Engineer: The target is an archaeal DUF91 domain-containing protein: MIKAKLIKHDRYVKELVSLIRPNYDSISTHIFLSNNKRVIGEIDIVAEKNGKIDVFEVKCSYRIYKARQQLRKIKKYLDKPINNFFFYCGSANLLHLINI

The starting binder is a nanobody, numbered sequentially along its chain: QVKLQESGGGLVQPGGSLRLSCASSVPISSIFFMGWYRQAPGKQRELVAGILNQISTNYADSVKGRFTISRDDAKNTVFLQMNSLTTEDTAVYYCNAIARDDDRYEDYWGQGTQVTVSS

Modelled complex:
Amino acid sequence: MIKAKLIKHDRYVKELVSLIRPNYDSISTHIFLSNNKRVIGEIDIVAEKNGKIDVFEVKCSYRIYKARQQLRKIKKYLDKPINNFFFYCGSANLLHLINI
Amino acid sequence: QVKLQESGGGLVQPGGSLRLSCASSVPISSIFFMGWYRQAPGKQRELVAGILNQISTNYADSVKGRFTISRDDAKNTVFLQMNSLTTEDTAVYYCNAIARDDDRYEDYWGQGTQVTVSS
């Protein structure tokens, strides 16, 4: 159950990367977020274009409220300015621009 | 700046069909995401259908199999074909685009078109 959800999540991340790749210079996945001493979270996708970074949060289902919470955490703790925040719902293949 | 204009809404009986159009002021090939949202009275606006990067088409579960999103690049227009309509489909339908304005993505919205499904 939990293992199958993680496999599905990673598949959706790979699918989204392939769809957005033409729009970015580089893309990294599964980036650890830390607060000086320990890992406090993980960023699903960080994408860079012209020195600016965008962040994508991926969920298997349409959990936009939880995605907003995770994106706020990333905004707070990532040591770089973030240009755009996105939420992707893998089961629906739907992308949202998130304003935070 | 992207301007969006919806059309094709109206009154239709249950089981009927409508085709919505969303005309864009810029080539739709330059738009990262185009989609349709709807908002019924007293409810939150919900995503109905979308096209990501001109390739991936997607639908909310409630409309899957009944609605089809499509595009015509020559007309700079995205369509929503709505079949087998029920009263639950009654809403204002909004066109949405996510497009790059200089160095960041921005949301753009049309004014909305009313769809009413009633006997």

Analyst: All structures and outcomes here are computed predictions, with no binding measurements behind them.

Engineer: The first trial is R104G, in the binder's CDR3. What does it do?

Analyst: R104 lies against the target's N83 and hydrogen-bonds to both its side chain and its backbone. The substitution is predicted to be strongly deleterious, so the starting design remains the current lead. The model cannot place the variant reliably. Glycine has no side chain to meet N83 and may also loosen the loop.

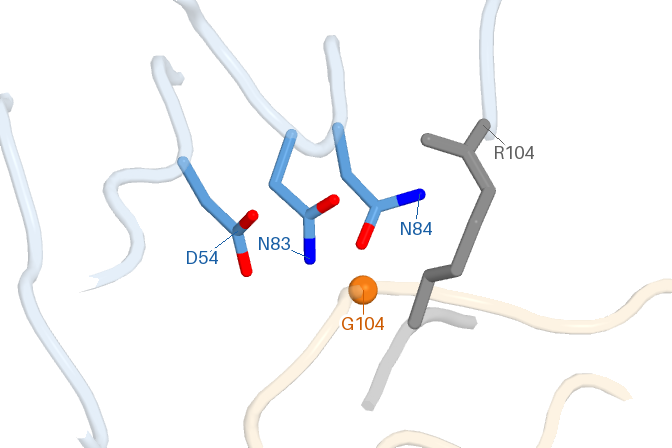
R104G, overlaid on the earlier design's pose, with the old side chain in gray, the new residue in orange and target residues D54, N83 and N84 in blue. In every panel, a dashed line is a polar contact in that particular model; some don't hold up in repeat predictions, and the text doesn't count them.

Engineer: What about N53D, in CDR2?

Analyst: N53 hydrogen-bonds to the target's N23 and to the backbone of its L19. The variant comes out far behind in the prediction and is dropped. No dependable binding arrangement emerges. Aspartate has nearly the same shape but cannot donate a side-chain hydrogen bond, so it probably leaves a negative charge facing a backbone carbonyl.

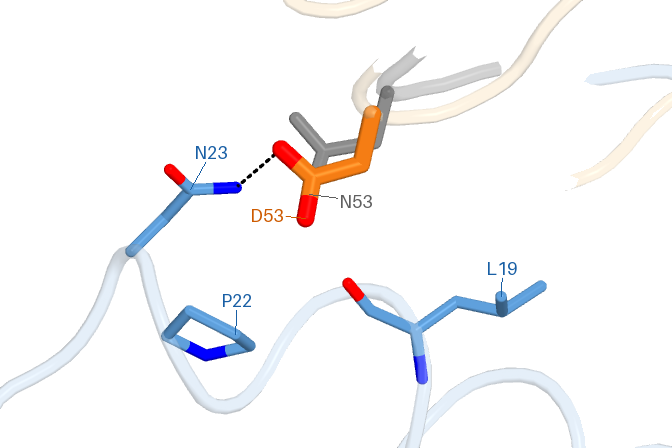
N53D beside target residues L19, P22 and N23.

Engineer: How does F32L fare in CDR1?

Analyst: The F32 ring rests against the target's I20, N23, F86 and L95. The variant is predicted to bind much more tightly and becomes the current lead. Of those partners, leucine keeps only F86 and L95. Elsewhere, binder F33 gains contact with target L94, and binder N58 moves a hydrogen bond from the backbone of target N93 to that of A92. A smaller hydrophobic side chain may let its neighbours settle better, even though it touches less itself.

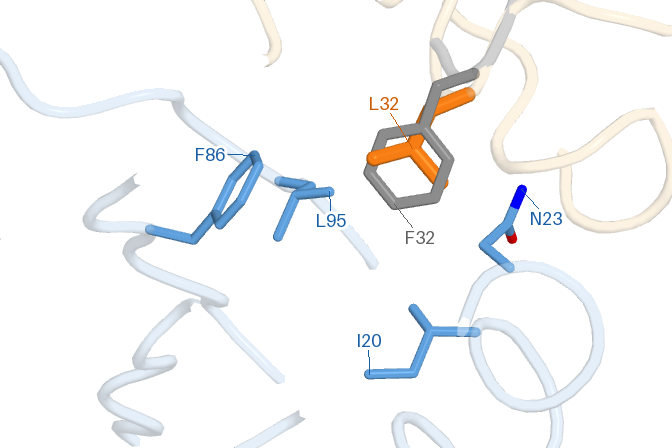
F32L among target residues I20, N23, F86 and L95.

Engineer: And F33Y, next door?

Analyst: F33 sits against the target's L94. The predicted effect is positive, making F32L/F33Y the current lead. Tyrosine only grazes target N93, L94 and L95. Binder N58 recovers its hydrogen bond to the N93 backbone, while binder S56 loses one to N93. These contacts do not clearly explain the gain.

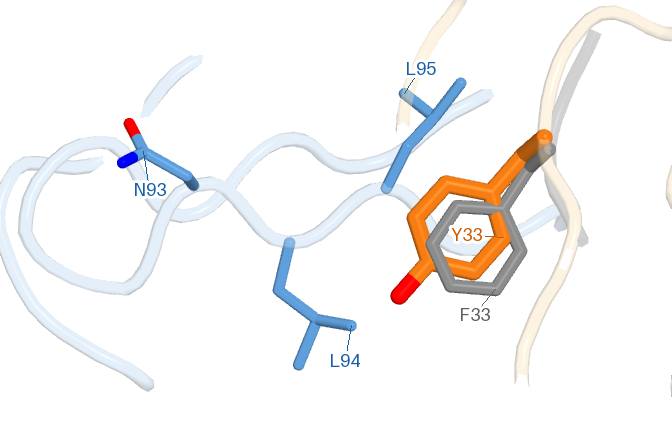
F33Y near target residues N93, L94 and L95.

Engineer: Back in CDR2, what happens with N58D?

Analyst: N58 touches the target's N93 and hydrogen-bonds to its backbone. This variant is predicted to bind more weakly and is not kept. Aspartate contacts target A92 instead, and binder S56 regains its bond to N93. It takes up as much room as asparagine but cannot donate to the backbone, so it probably offers less in return for that space.

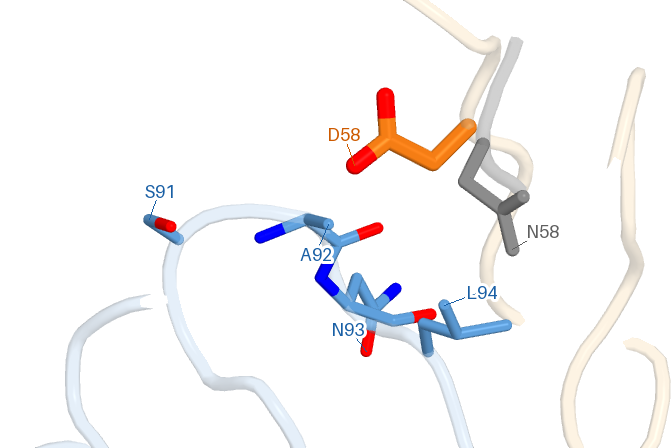
N58D with target residues S91, A92, N93 and L94.

Engineer: What about N58G at the same position?

Analyst: The comparison is again with asparagine, bonded to the backbone of target N93. Glycine comes out far ahead in the prediction, so the current lead is now F32L/F33Y/N58G. G58 hardly meets target A92, N93 and L94, and binder L32 loses contact with target L95. However, binder Y33 now hydrogen-bonds to the L95 backbone, and the framework's Y37 recovers the contact and hydrogen bond it had with target H96 in the starting design. Removing the side chain probably lets this face of the nanobody seat better against the target strand.

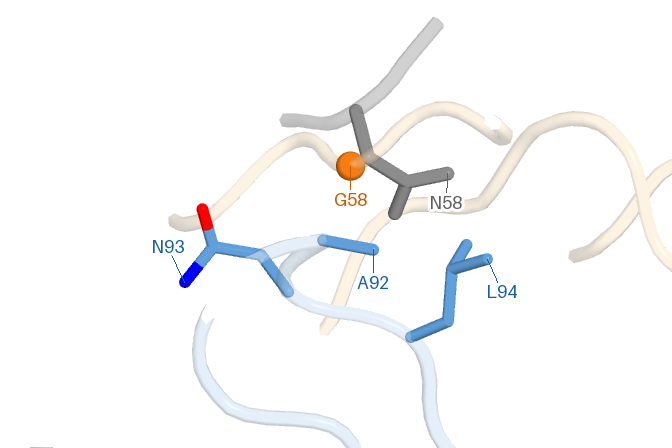
N58G beside target residues A92, N93 and L94.

Engineer: How does G58K compare with that?

Analyst: G58 has only faint contact with the target's A92 to L94. By the model, the lysine variant is much less likely to bind, and glycine stays. Lysine leans on target A92 and N93, and binder L32 regains target L95. But the hydrogen bonds from binder Y33 and Y37 disappear, as does the contact between binder L47 and target H96. This suggests that filling the space at 58 costs more valuable contacts along the strand.

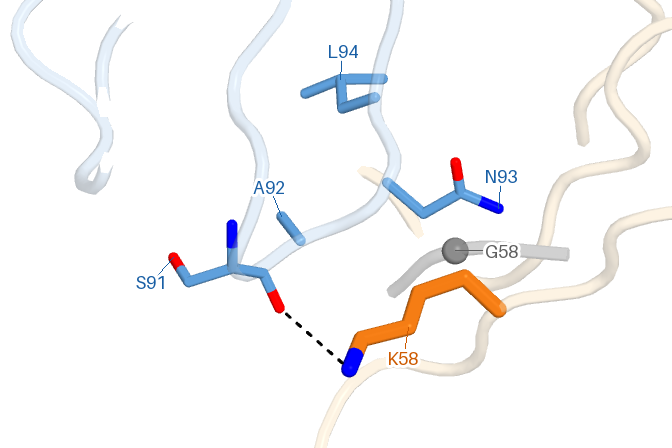
G58K with target residues S91, A92, N93 and L94.

Engineer: What does G50I do, also in CDR2?

Analyst: G50 just brushes the target's L94. The predicted effect is strongly negative, and the current lead is unchanged. Isoleucine reaches target N93, and the binder shifts position: its Y33 loses the bond to the target's L95 backbone, and its Y37 loses both bond and contact with target H96. There seems to be no room for a bulky, branched side chain in the previous arrangement.

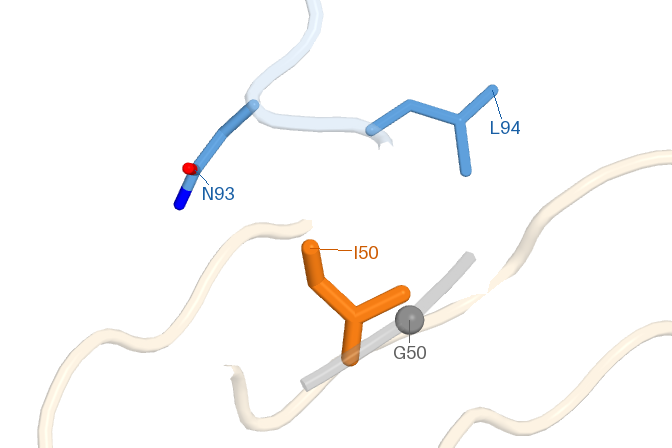
G50I next to target residues N93 and L94.

Engineer: And S56T in the same loop?

Analyst: S56 rests on the target's L19. Threonine is predicted to be neutral, so serine is retained. The new side chain keeps L19 and also touches target N93, while binder L32 picks up target L95. The extra methyl group appears to fit, but the added contacts bring no clear advantage.

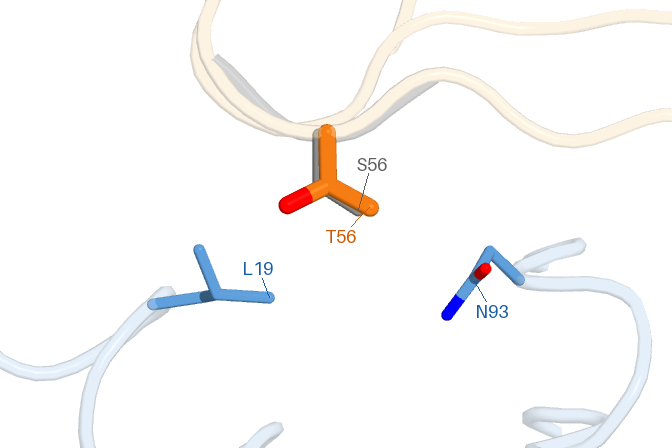
S56T with target residues L19 and N93.

Engineer: What is the prediction for G58S?

Analyst: Once more the starting point is glycine, skimming target A92, N93 and L94. The variant is predicted to bind far more weakly and is set aside. Serine touches N93 and hydrogen-bonds to the backbones of A92 and N93, and binder L32, Y33 and S56 gain interactions with target L95, L94 and N93, respectively. Yet the losses match those with lysine: the binder's Y33 and Y37 hydrogen bonds, and its L47 contact with target H96. Even a small side chain with good local bonds apparently disturbs the wider fit.

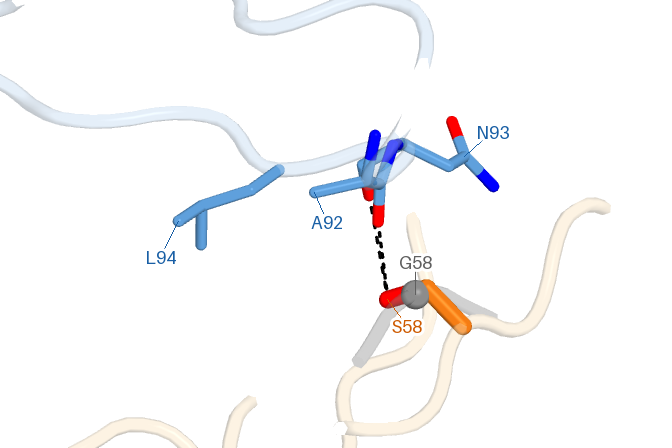
G58S beside target residues A92, N93 and L94.

Engineer: Moving to CDR3, what comes of E106R?

Analyst: E106 makes only glancing contact with the target's L97. The variant comes out about level in the prediction and is not adopted. Arginine meets L97 just as lightly, so the charge reversal probably lies too far to the edge of the interface to matter.

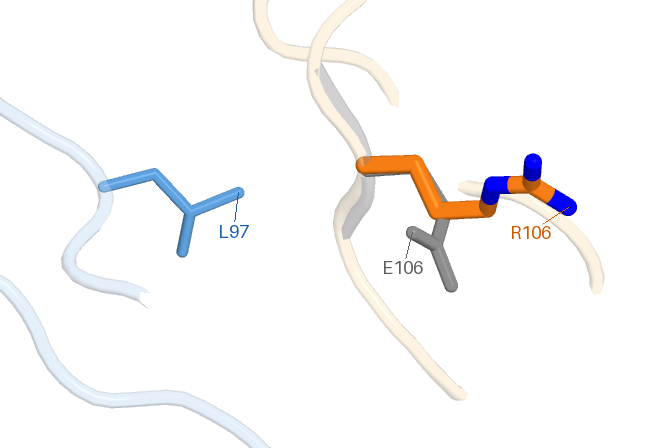
E106R near target residue L97.

Engineer: How about Y59I, in CDR2?

Analyst: The backbone of Y59 hydrogen-bonds to the backbone of target A92. The predicted effect is neutral, and tyrosine stays. Isoleucine preserves the bond, which likely explains the result, since the interaction uses main-chain atoms common to both residues.

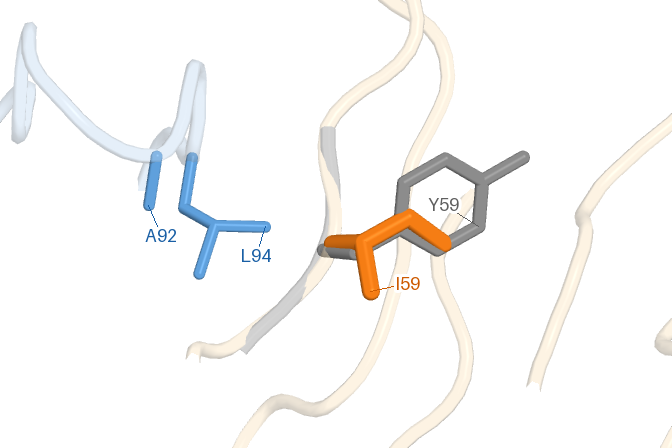
Y59I with target residues A92 and L94.

Engineer: What does the nearby substitution T57L do?

Analyst: T57 is only just in contact with the target's N93. By the model, the variant is about as likely to bind as the current lead, which stands. Leucine also does no more than graze N93, suggesting that this side chain contributes little to the interface.

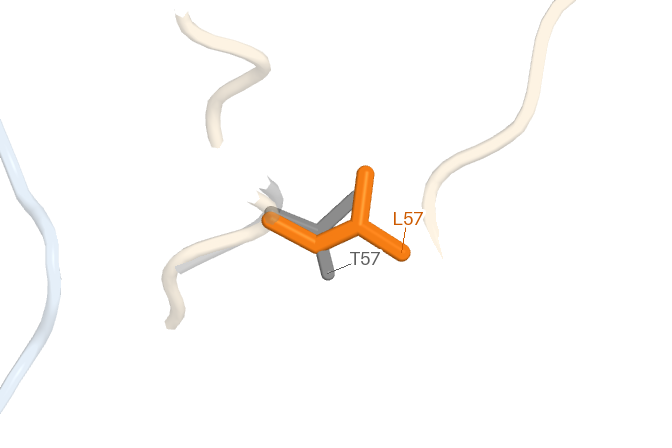
T57L, with no target residue close enough to be drawn.

Engineer: And D103K, in CDR3?

Analyst: In the current lead, D103 hydrogen-bonds through its backbone to target N83, and the starting design's salt bridge with target K52 is absent. The substitution is predicted to be neutral and is not carried forward. Lysine keeps the backbone bond, which probably makes the side chain's charge unimportant here.

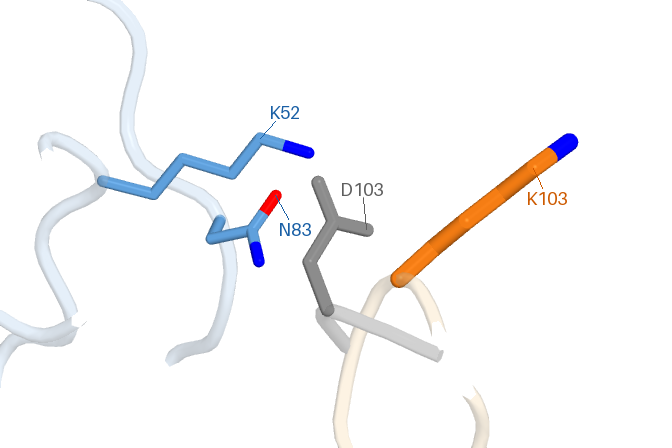
D103K near target residues K52 and N83.

Engineer: How does E106L fare?

Analyst: The glutamate, as before, lightly brushes target L97. Predicted binding is essentially unchanged, so E106 remains. Leucine makes the same marginal contact. A hydrophobic side chain presumably gains little when it cannot bury itself against its neighbour on the target.

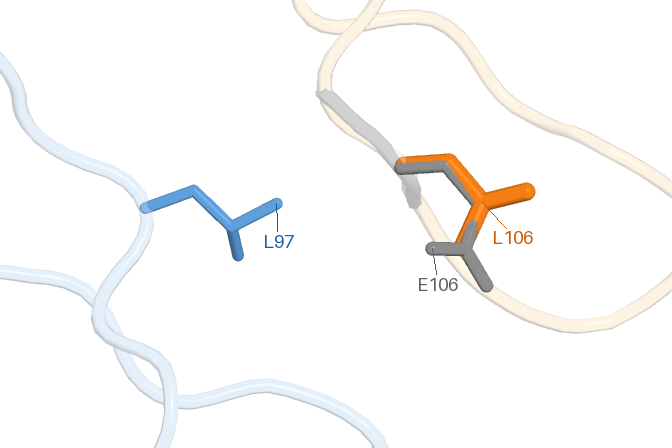
E106L beside target residue L97.

Engineer: What happens with Y105F, in the same loop?

Analyst: Y105 lies against the target's N84 and F86, and its backbone hydrogen-bonds to N84. The two designs come out roughly even in the prediction, and tyrosine is kept. Phenylalanine preserves all of these interactions, and binder R100 gains a hydrogen bond to the backbone of target N23. The ring and backbone seem to do the work, leaving the hydroxyl dispensable.

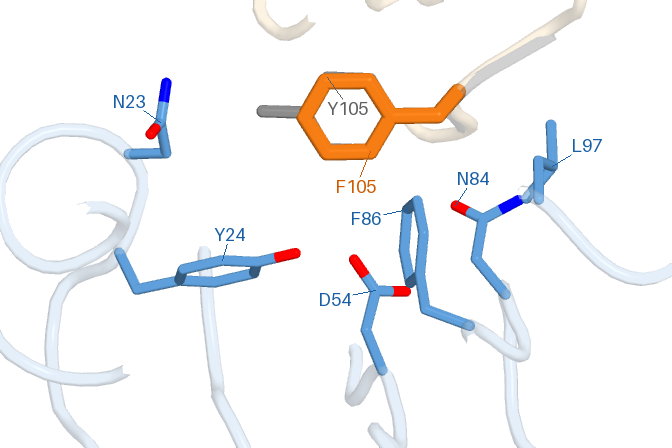
Y105F among target residues including N23, N84, F86 and L97.

Engineer: Which design is best overall?

Analyst: F32L/F33Y/N58G, which is predicted to bind much more tightly than the starting design and has a confidently modelled interface. Its sequence is: QVKLQESGGGLVQPGGSLRLSCASSVPISSILYMGWYRQAPGKQRELVAGILNQISTGYADSVKGRFTISRDDAKNTVFLQMNSLTTEDTAVYYCNAIARDDDRYEDYWGQGTQVTVSS

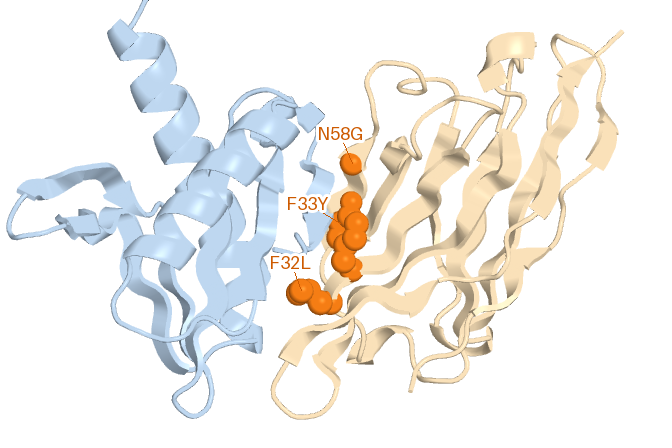
The whole final complex, with the target in pale blue, the binder in pale orange and the F32L/F33Y/N58G substitutions as orange spheres.

Engineer: What does this target want from a binder?

Analyst: The predictions favor a close fit along the target strand from N93 to L97. Binder Y33 hydrogen-bonds to the target's L95 backbone and binder Y37 to its H96, while binder L47 covers target L94 and H96, and binder I98 and D107 meet target L97. That fit appears to need empty space, with glycine preferred at binder positions 50 and 58. At binder position 32, which meets target F86, leucine is favored over phenylalanine.

Elsewhere, they favor a neutral amide at binder position 53, bonding to target N23 and the L19 backbone, with binder L52, I55 and S56 gathered around L19. In CDR3, they favor arginine at 104 against target N83, and accept either tyrosine or phenylalanine at 105 against target N84 and F86. Binder positions 57, 59, 103 and 106, which touch lightly or through the backbone, tolerate the substitutions tried, and 56 accepts threonine.

The changes to avoid in the binder, by the model, are aspartate at 53, glycine at 104, bulk at 50 and even a small side chain at 58, where local gains come at the expense of the hydrogen bonds to the target's L95 and H96.